# Mutating a nanobody against a DUF192 domain-containing protein

The target is a DUF192 domain-containing protein from Gammaproteobacteria.

Target sequence: MIIYRNLTGLLLLLITSSAVLAMDQAQVTVGSATFRVEVAQTPHERAQGLMFRRELPPDQGMLFIQSPSRAVFWMKNTYIPLDLLYFDADGRLAQIVAEVPPCTVPDCPSYSSHTTTIRYVLELNAGAAAQHHIEIGDRLRLEP

Starting nanobody, numbered sequentially rather than by an antibody scheme: EVQLVESGGGLVQAGGSLRLSCVASGISSLSPSMAWYRQPPGNERDWVATIYRGNTNYADSVKGRFTVSRDNAKNTLYLQMNSLEPEDTATYYCWDTSRQIWGQGTLVTVSS

All structures and binding effects described here are computed, and none has been measured.

## CDR1 and CDR2 contacts

The first design carries S33P in CDR1, and its predicted grip on the target loosens sharply. The binder's S33 hydrogen-bonds to the backbone of target I96 and A98, whereas the proline variant has no reliable bound pose. Proline lacks both a hydroxyl and a backbone NH, and its ring restricts the chain, so it is probably a poor partner for exposed target backbone. The starting nanobody remains the current lead.

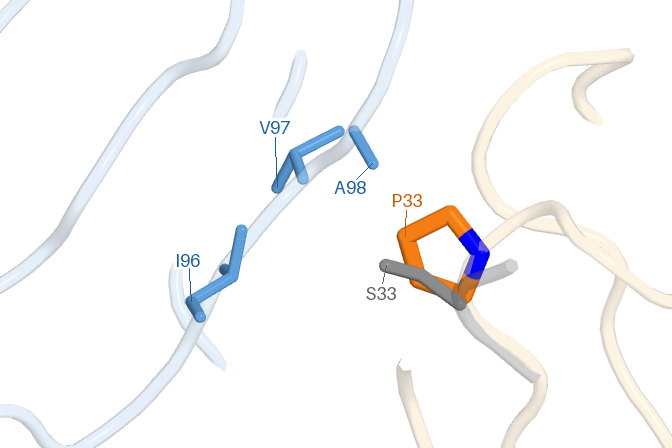
S33P overlaid on the earlier pose beside target I96, V97 and A98, with the old side chain in gray, the new one in orange and target residues in blue. In every panel, a dashed line is a polar contact in that particular model; only those that persist from model to model count as bonds in the text.

Next is N55M in CDR2, and my guess from the prediction is that it greatly weakens binding. The binder's N55 rests against target E135 and I136, but with methionine the model cannot place the nanobody confidently. A longer, nonpolar side chain might suit isoleucine, yet this site may need the polarity of the amide it replaces. N55 stays.

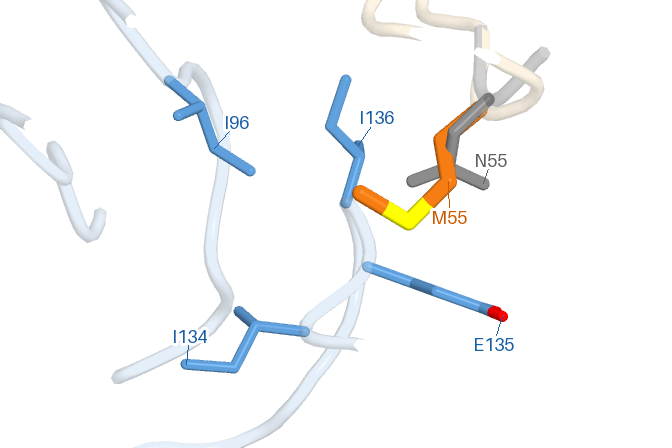
N55M overlaid on the earlier pose, with target I96, I134, E135 and I136.

## Around target A98

Introducing P32L in CDR1 is expected to raise binding to the target. Like the proline before it, leucine packs against target A98, and the binder's R53 now gains a hydrogen bond to the backbone of target A130. Leucine keeps a nonpolar surface against the alanine while freeing the backbone from proline's ring, which may let the neighbouring loops settle better. This design becomes the current lead, and L32 is carried forward.

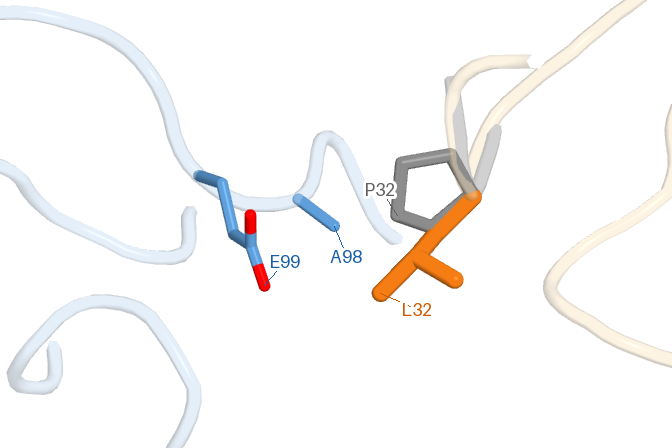
P32L next to target A98 and E99.

The S98H variant, changed in CDR3, is predicted to bind the target far worse. The binder's S98 hydrogen-bonds to the backbone of target A98, and the histidine variant yields no trustworthy complex. Histidine can form hydrogen bonds too, but its ring is much larger and holds its polar atoms farther out. It may not fit so close to the target's main chain, and the current lead keeps serine.

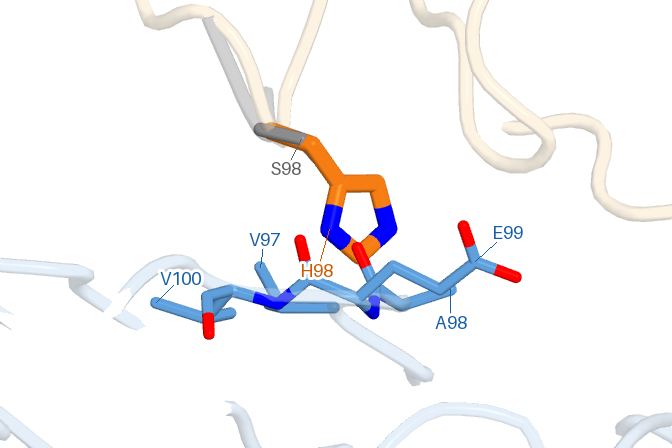
S98H overlaid on the earlier pose, with target V97, A98, E99 and V100.

Per the model, L32G moves binding steeply downward from the current lead. Leucine's contact with target A98 gives way to an uncertain placement of the whole binder. Proline and leucine both offer a nonpolar side chain here, while glycine offers none and makes the loop more flexible. Either difference could explain the result, and L32 is retained.

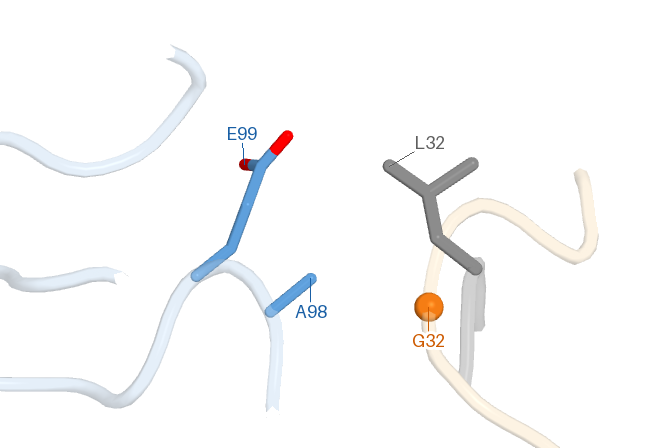
L32G next to target A98 and E99.

## CDR3 near target V97 and Y111

According to the prediction, T97V makes the binder much worse at holding the target. In the current lead, the binder's T97 only grazes target V97 and Y111, yet the valine variant has no dependable pose. Such light contacts do not explain the loss. Valine has nearly threonine's shape, with a methyl in place of the hydroxyl, so that hydroxyl may help organize CDR3 itself. The mutation is dropped.

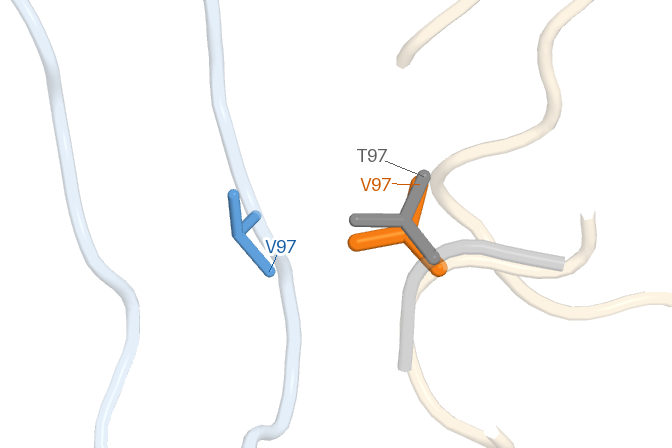
T97V overlaid on the earlier pose beside the target's V97.

With Q100Y, also in CDR3, the modelled grip on the target loosens. The binder's Q100 packs against target Y111. Tyrosine keeps that contact, reaches target P109 and S110, and adds a hydrogen bond to the S110 backbone. The contacts alone do not account for the decline, though fitting a rigid ring may carry a cost elsewhere. A design can touch more of the target and still fare worse, so Q100 stays.

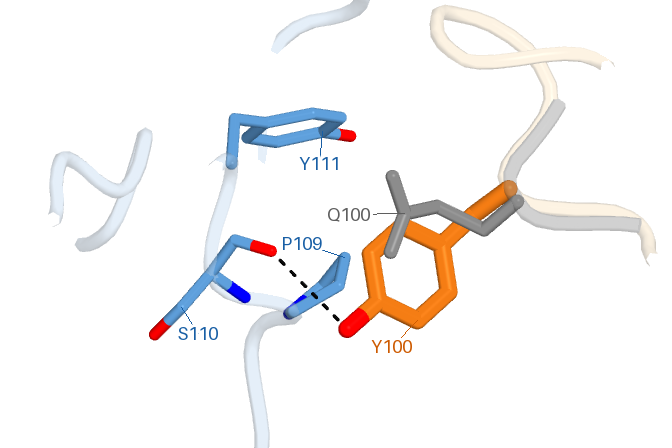
Q100Y with target P109, S110 and Y111.

## Along target residues 94 to 98 and their neighbours

For S33Y, I expect from the model that binding weakens severely. Where the binder's serine hydrogen-bonds to the backbone of target I96 and A98, tyrosine leaves no credible bound arrangement. It still has a hydroxyl, but at the far end of a bulky ring. Together with the proline result, this suggests that position 33 needs a small residue able to bond at short range. Serine is kept.

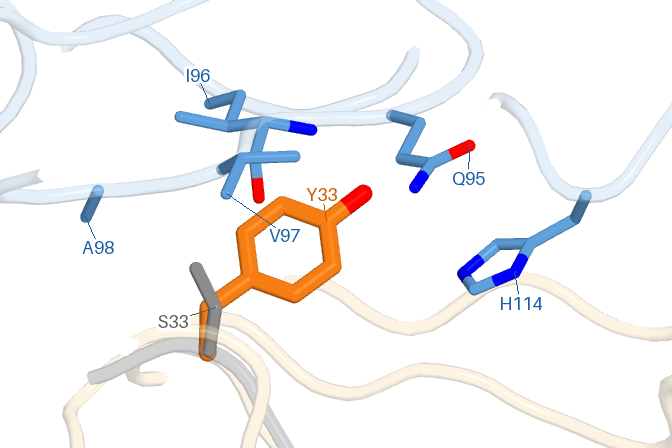
S33Y overlaid on the earlier pose, with target Q95, I96, V97, A98 and H114.

Introducing Y52W in CDR2 is predicted to lower binding substantially. The binder's Y52 packs against target I96, A98, A129 and I136 and hydrogen-bonds to the backbone of A130. With tryptophan, the model finds no convincing way to dock the nanobody. Tyrosine seems well matched to this spot, with a ring for the nonpolar side chains and a hydroxyl for the backbone. Tryptophan is wider and lacks that hydroxyl, so being aromatic is apparently not enough. The current lead is unchanged.

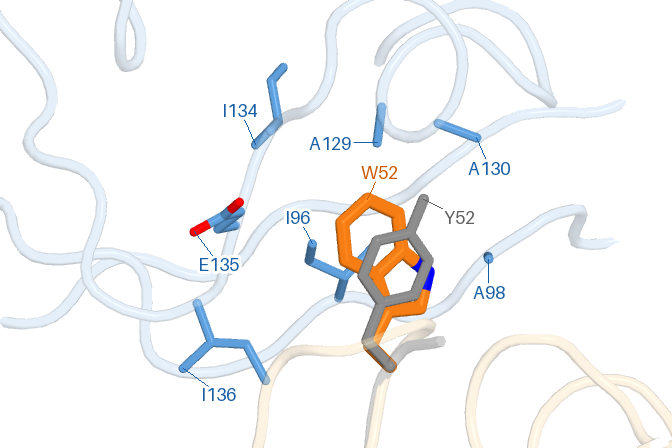
Y52W overlaid on the earlier pose among target I96, A98, A129, A130, I134, E135 and I136.

The N57L variant, another CDR2 change, is predicted to bind worse. The binder's N57 hydrogen-bonds to the backbone of target A94 and packs against I136. Leucine touches both residues but cannot make the bond. Elsewhere, the binder's S33 loses its hydrogen bond to target A98, and Y52 loses its packing on the same residue. The asparagine therefore appears to help position the wider interface, and it is retained.

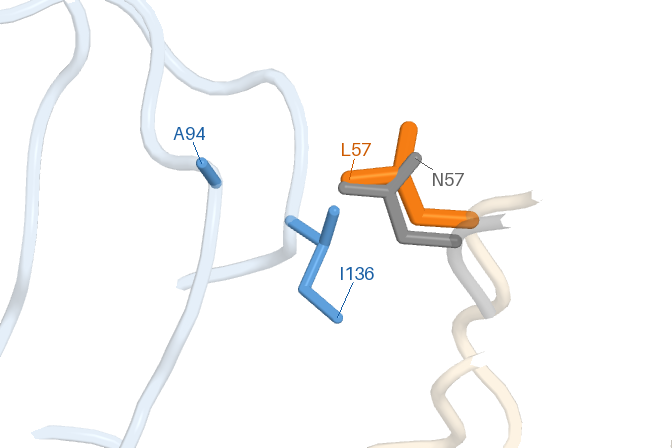
N57L with target A94 and I136.

After S98T in CDR3, computed binding moves strongly upward relative to the current lead. Threonine makes the same hydrogen bond to the backbone of target A98 as serine does, so the contacts do not reveal the source of the gain. One possibility is that its branching methyl restricts the residue to a favorable orientation. Unlike histidine, it preserves a short-reach hydroxyl and adds little bulk. The design with L32 and T98 becomes the current lead.

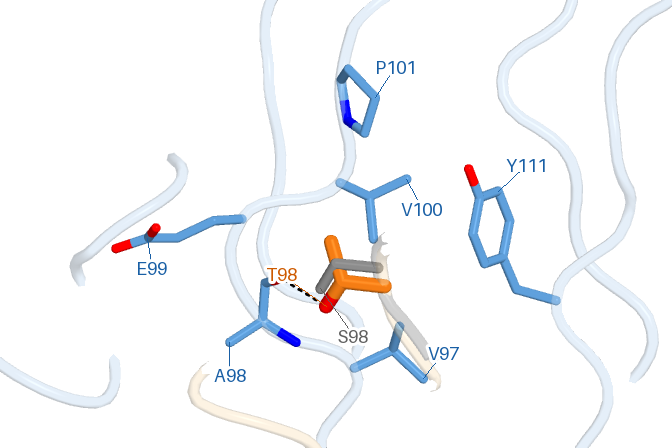
S98T with target V97, A98, E99, V100, P101 and Y111.

The prediction for S33D is a binder far worse at holding the target. Serine's hydrogen bonds to the backbone of target I96 and A98 are replaced by no well-defined pose at all. Aspartate is fairly small, but its charge is costly to bury, and its side chain cannot normally donate a hydrogen bond to a backbone carbonyl. Taken with proline and tyrosine, it points to a need for a small, neutral donor. S33 stays.

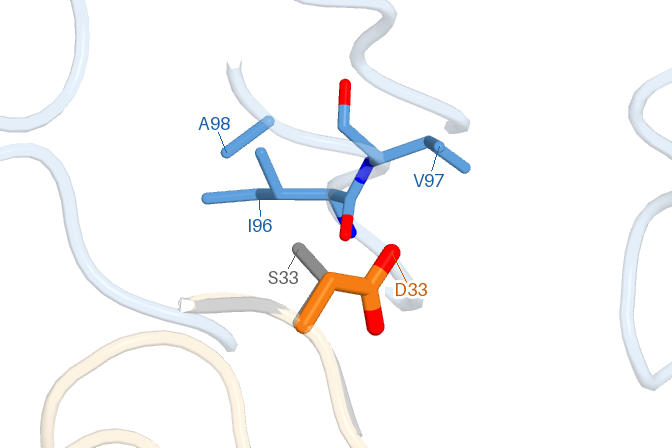
S33D overlaid on the earlier pose beside target I96, V97 and A98.

## CDR2 beside target E135 and I136

The grip of the N55G variant is predicted to loosen drastically. In the current lead, the binder's N55 packs against target E135 and I136 and also hydrogen-bonds to the I136 backbone. The glycine variant adopts a different pose, in which position 55 only brushes target V105. Removing the side chain probably removes an anchor and may also make CDR2 too flexible. The mutation is not kept.

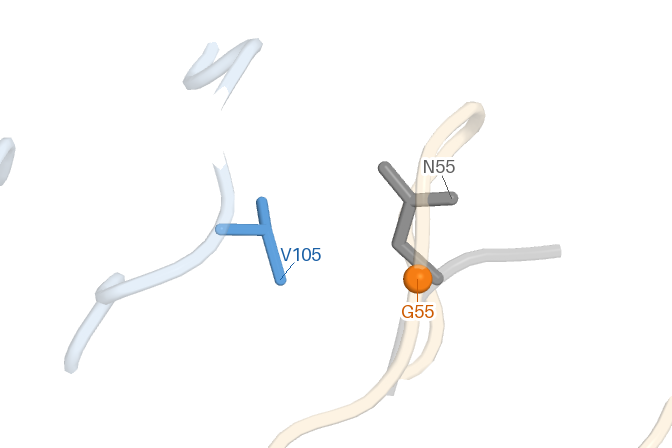
N55G near target V105, with the old binder overlaid on the new pose.

My guess, following the model, is that N55S strengthens binding. Serine preserves both the packing against target E135 and I136 and the hydrogen bond to the I136 backbone, while the binder's Y52 picks up a contact with target A129. Serine supplies a polar group, which methionine and glycine do not, on a shorter side chain than asparagine's. That may let CDR2 sit more snugly. S55 joins L32 and T98 in the current lead.

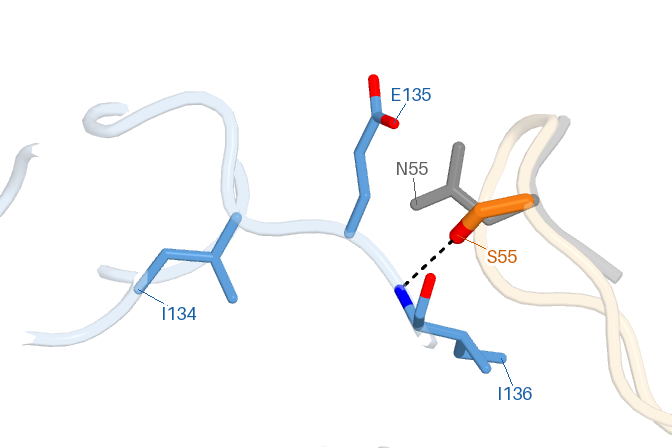
N55S with target I134, E135 and I136.

Introducing S55A should, by the prediction, lower binding a great deal. Alanine still packs against target E135 and I136, but the hydrogen bond to the I136 backbone disappears. Because alanine is serine without its hydroxyl, this comparison is especially informative. It suggests that the polar group is what matters and that small size alone is insufficient. The current lead keeps S55.

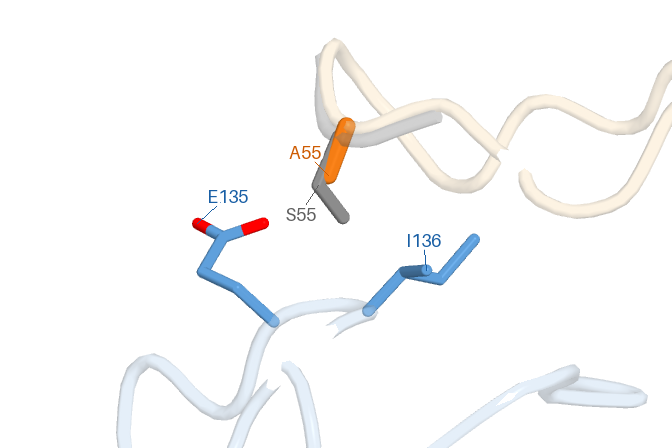
S55A with target E135 and I136.

The S55F variant is expected to bind much worse. Phenylalanine also touches target E135 and I136 without the hydrogen bond. In addition, the binder's Y52 loses its contact with target A129, and R53 loses its hydrogen bond to the A130 backbone. The large ring seems to disturb its CDR2 neighbours while offering nothing in place of the hydroxyl, so serine stays.

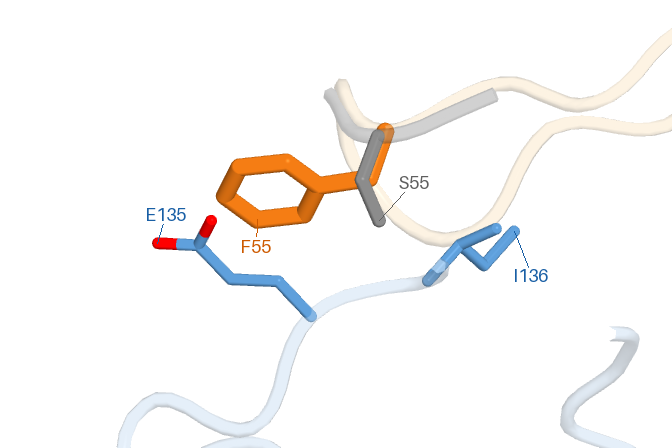
S55F with target E135 and I136.

## What this target wants from a binder

The best design overall combines P32L, S98T and N55S. It has a confidently modelled interface and is predicted to bind far better than the starting nanobody.

Final sequence: EVQLVESGGGLVQAGGSLRLSCVASGISSLSLSMAWYRQPPGNERDWVATIYRGSTNYADSVKGRFTVSRDNAKNTLYLQMNSLEPEDTATYYCWDTTRQIWGQGTLVTVSS

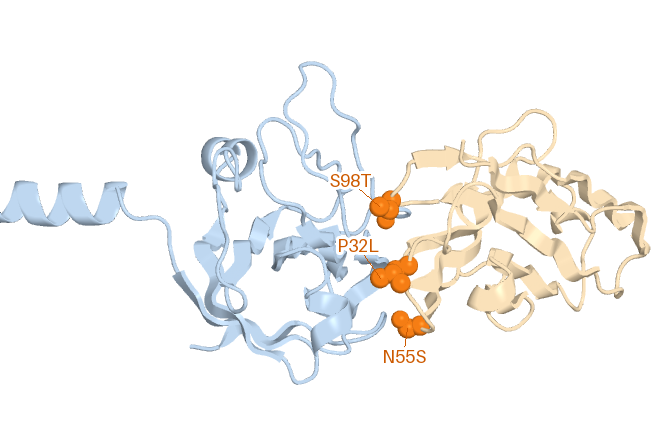
The whole final complex, with the target in pale blue, the binder in pale orange and the side chains that differ from the start as orange spheres.

The predictions favor compact, neutral, polar residues wherever the binder meets target backbone. These are S33 at target I96 and A98, T98 at A98, S55 at I136 and N57 at A94. Position 55 shows the pattern most clearly: serine does best and asparagine is workable, while glycine, alanine, methionine and phenylalanine all fare far worse.

For packing, they favor leucine at binder position 32 against target A98, and tyrosine at 52 among target I96, A98, A129 and I136. In CDR3, T97 is preferred to valine and Q100 to tyrosine. The binder's R53 meets target A130, its Y37, W47 and T50 meet H114, and W47 also touches T115. These positions are never mutated, so their preferences remain untested.

The predictions argue against bulky rings at binder positions 33, 55 and 98, tryptophan at 52, proline or a negative charge at 33, and glycine at 32 or 55. They also disfavor trading a hydrogen-bonding side chain for a nonpolar one, even one of similar shape.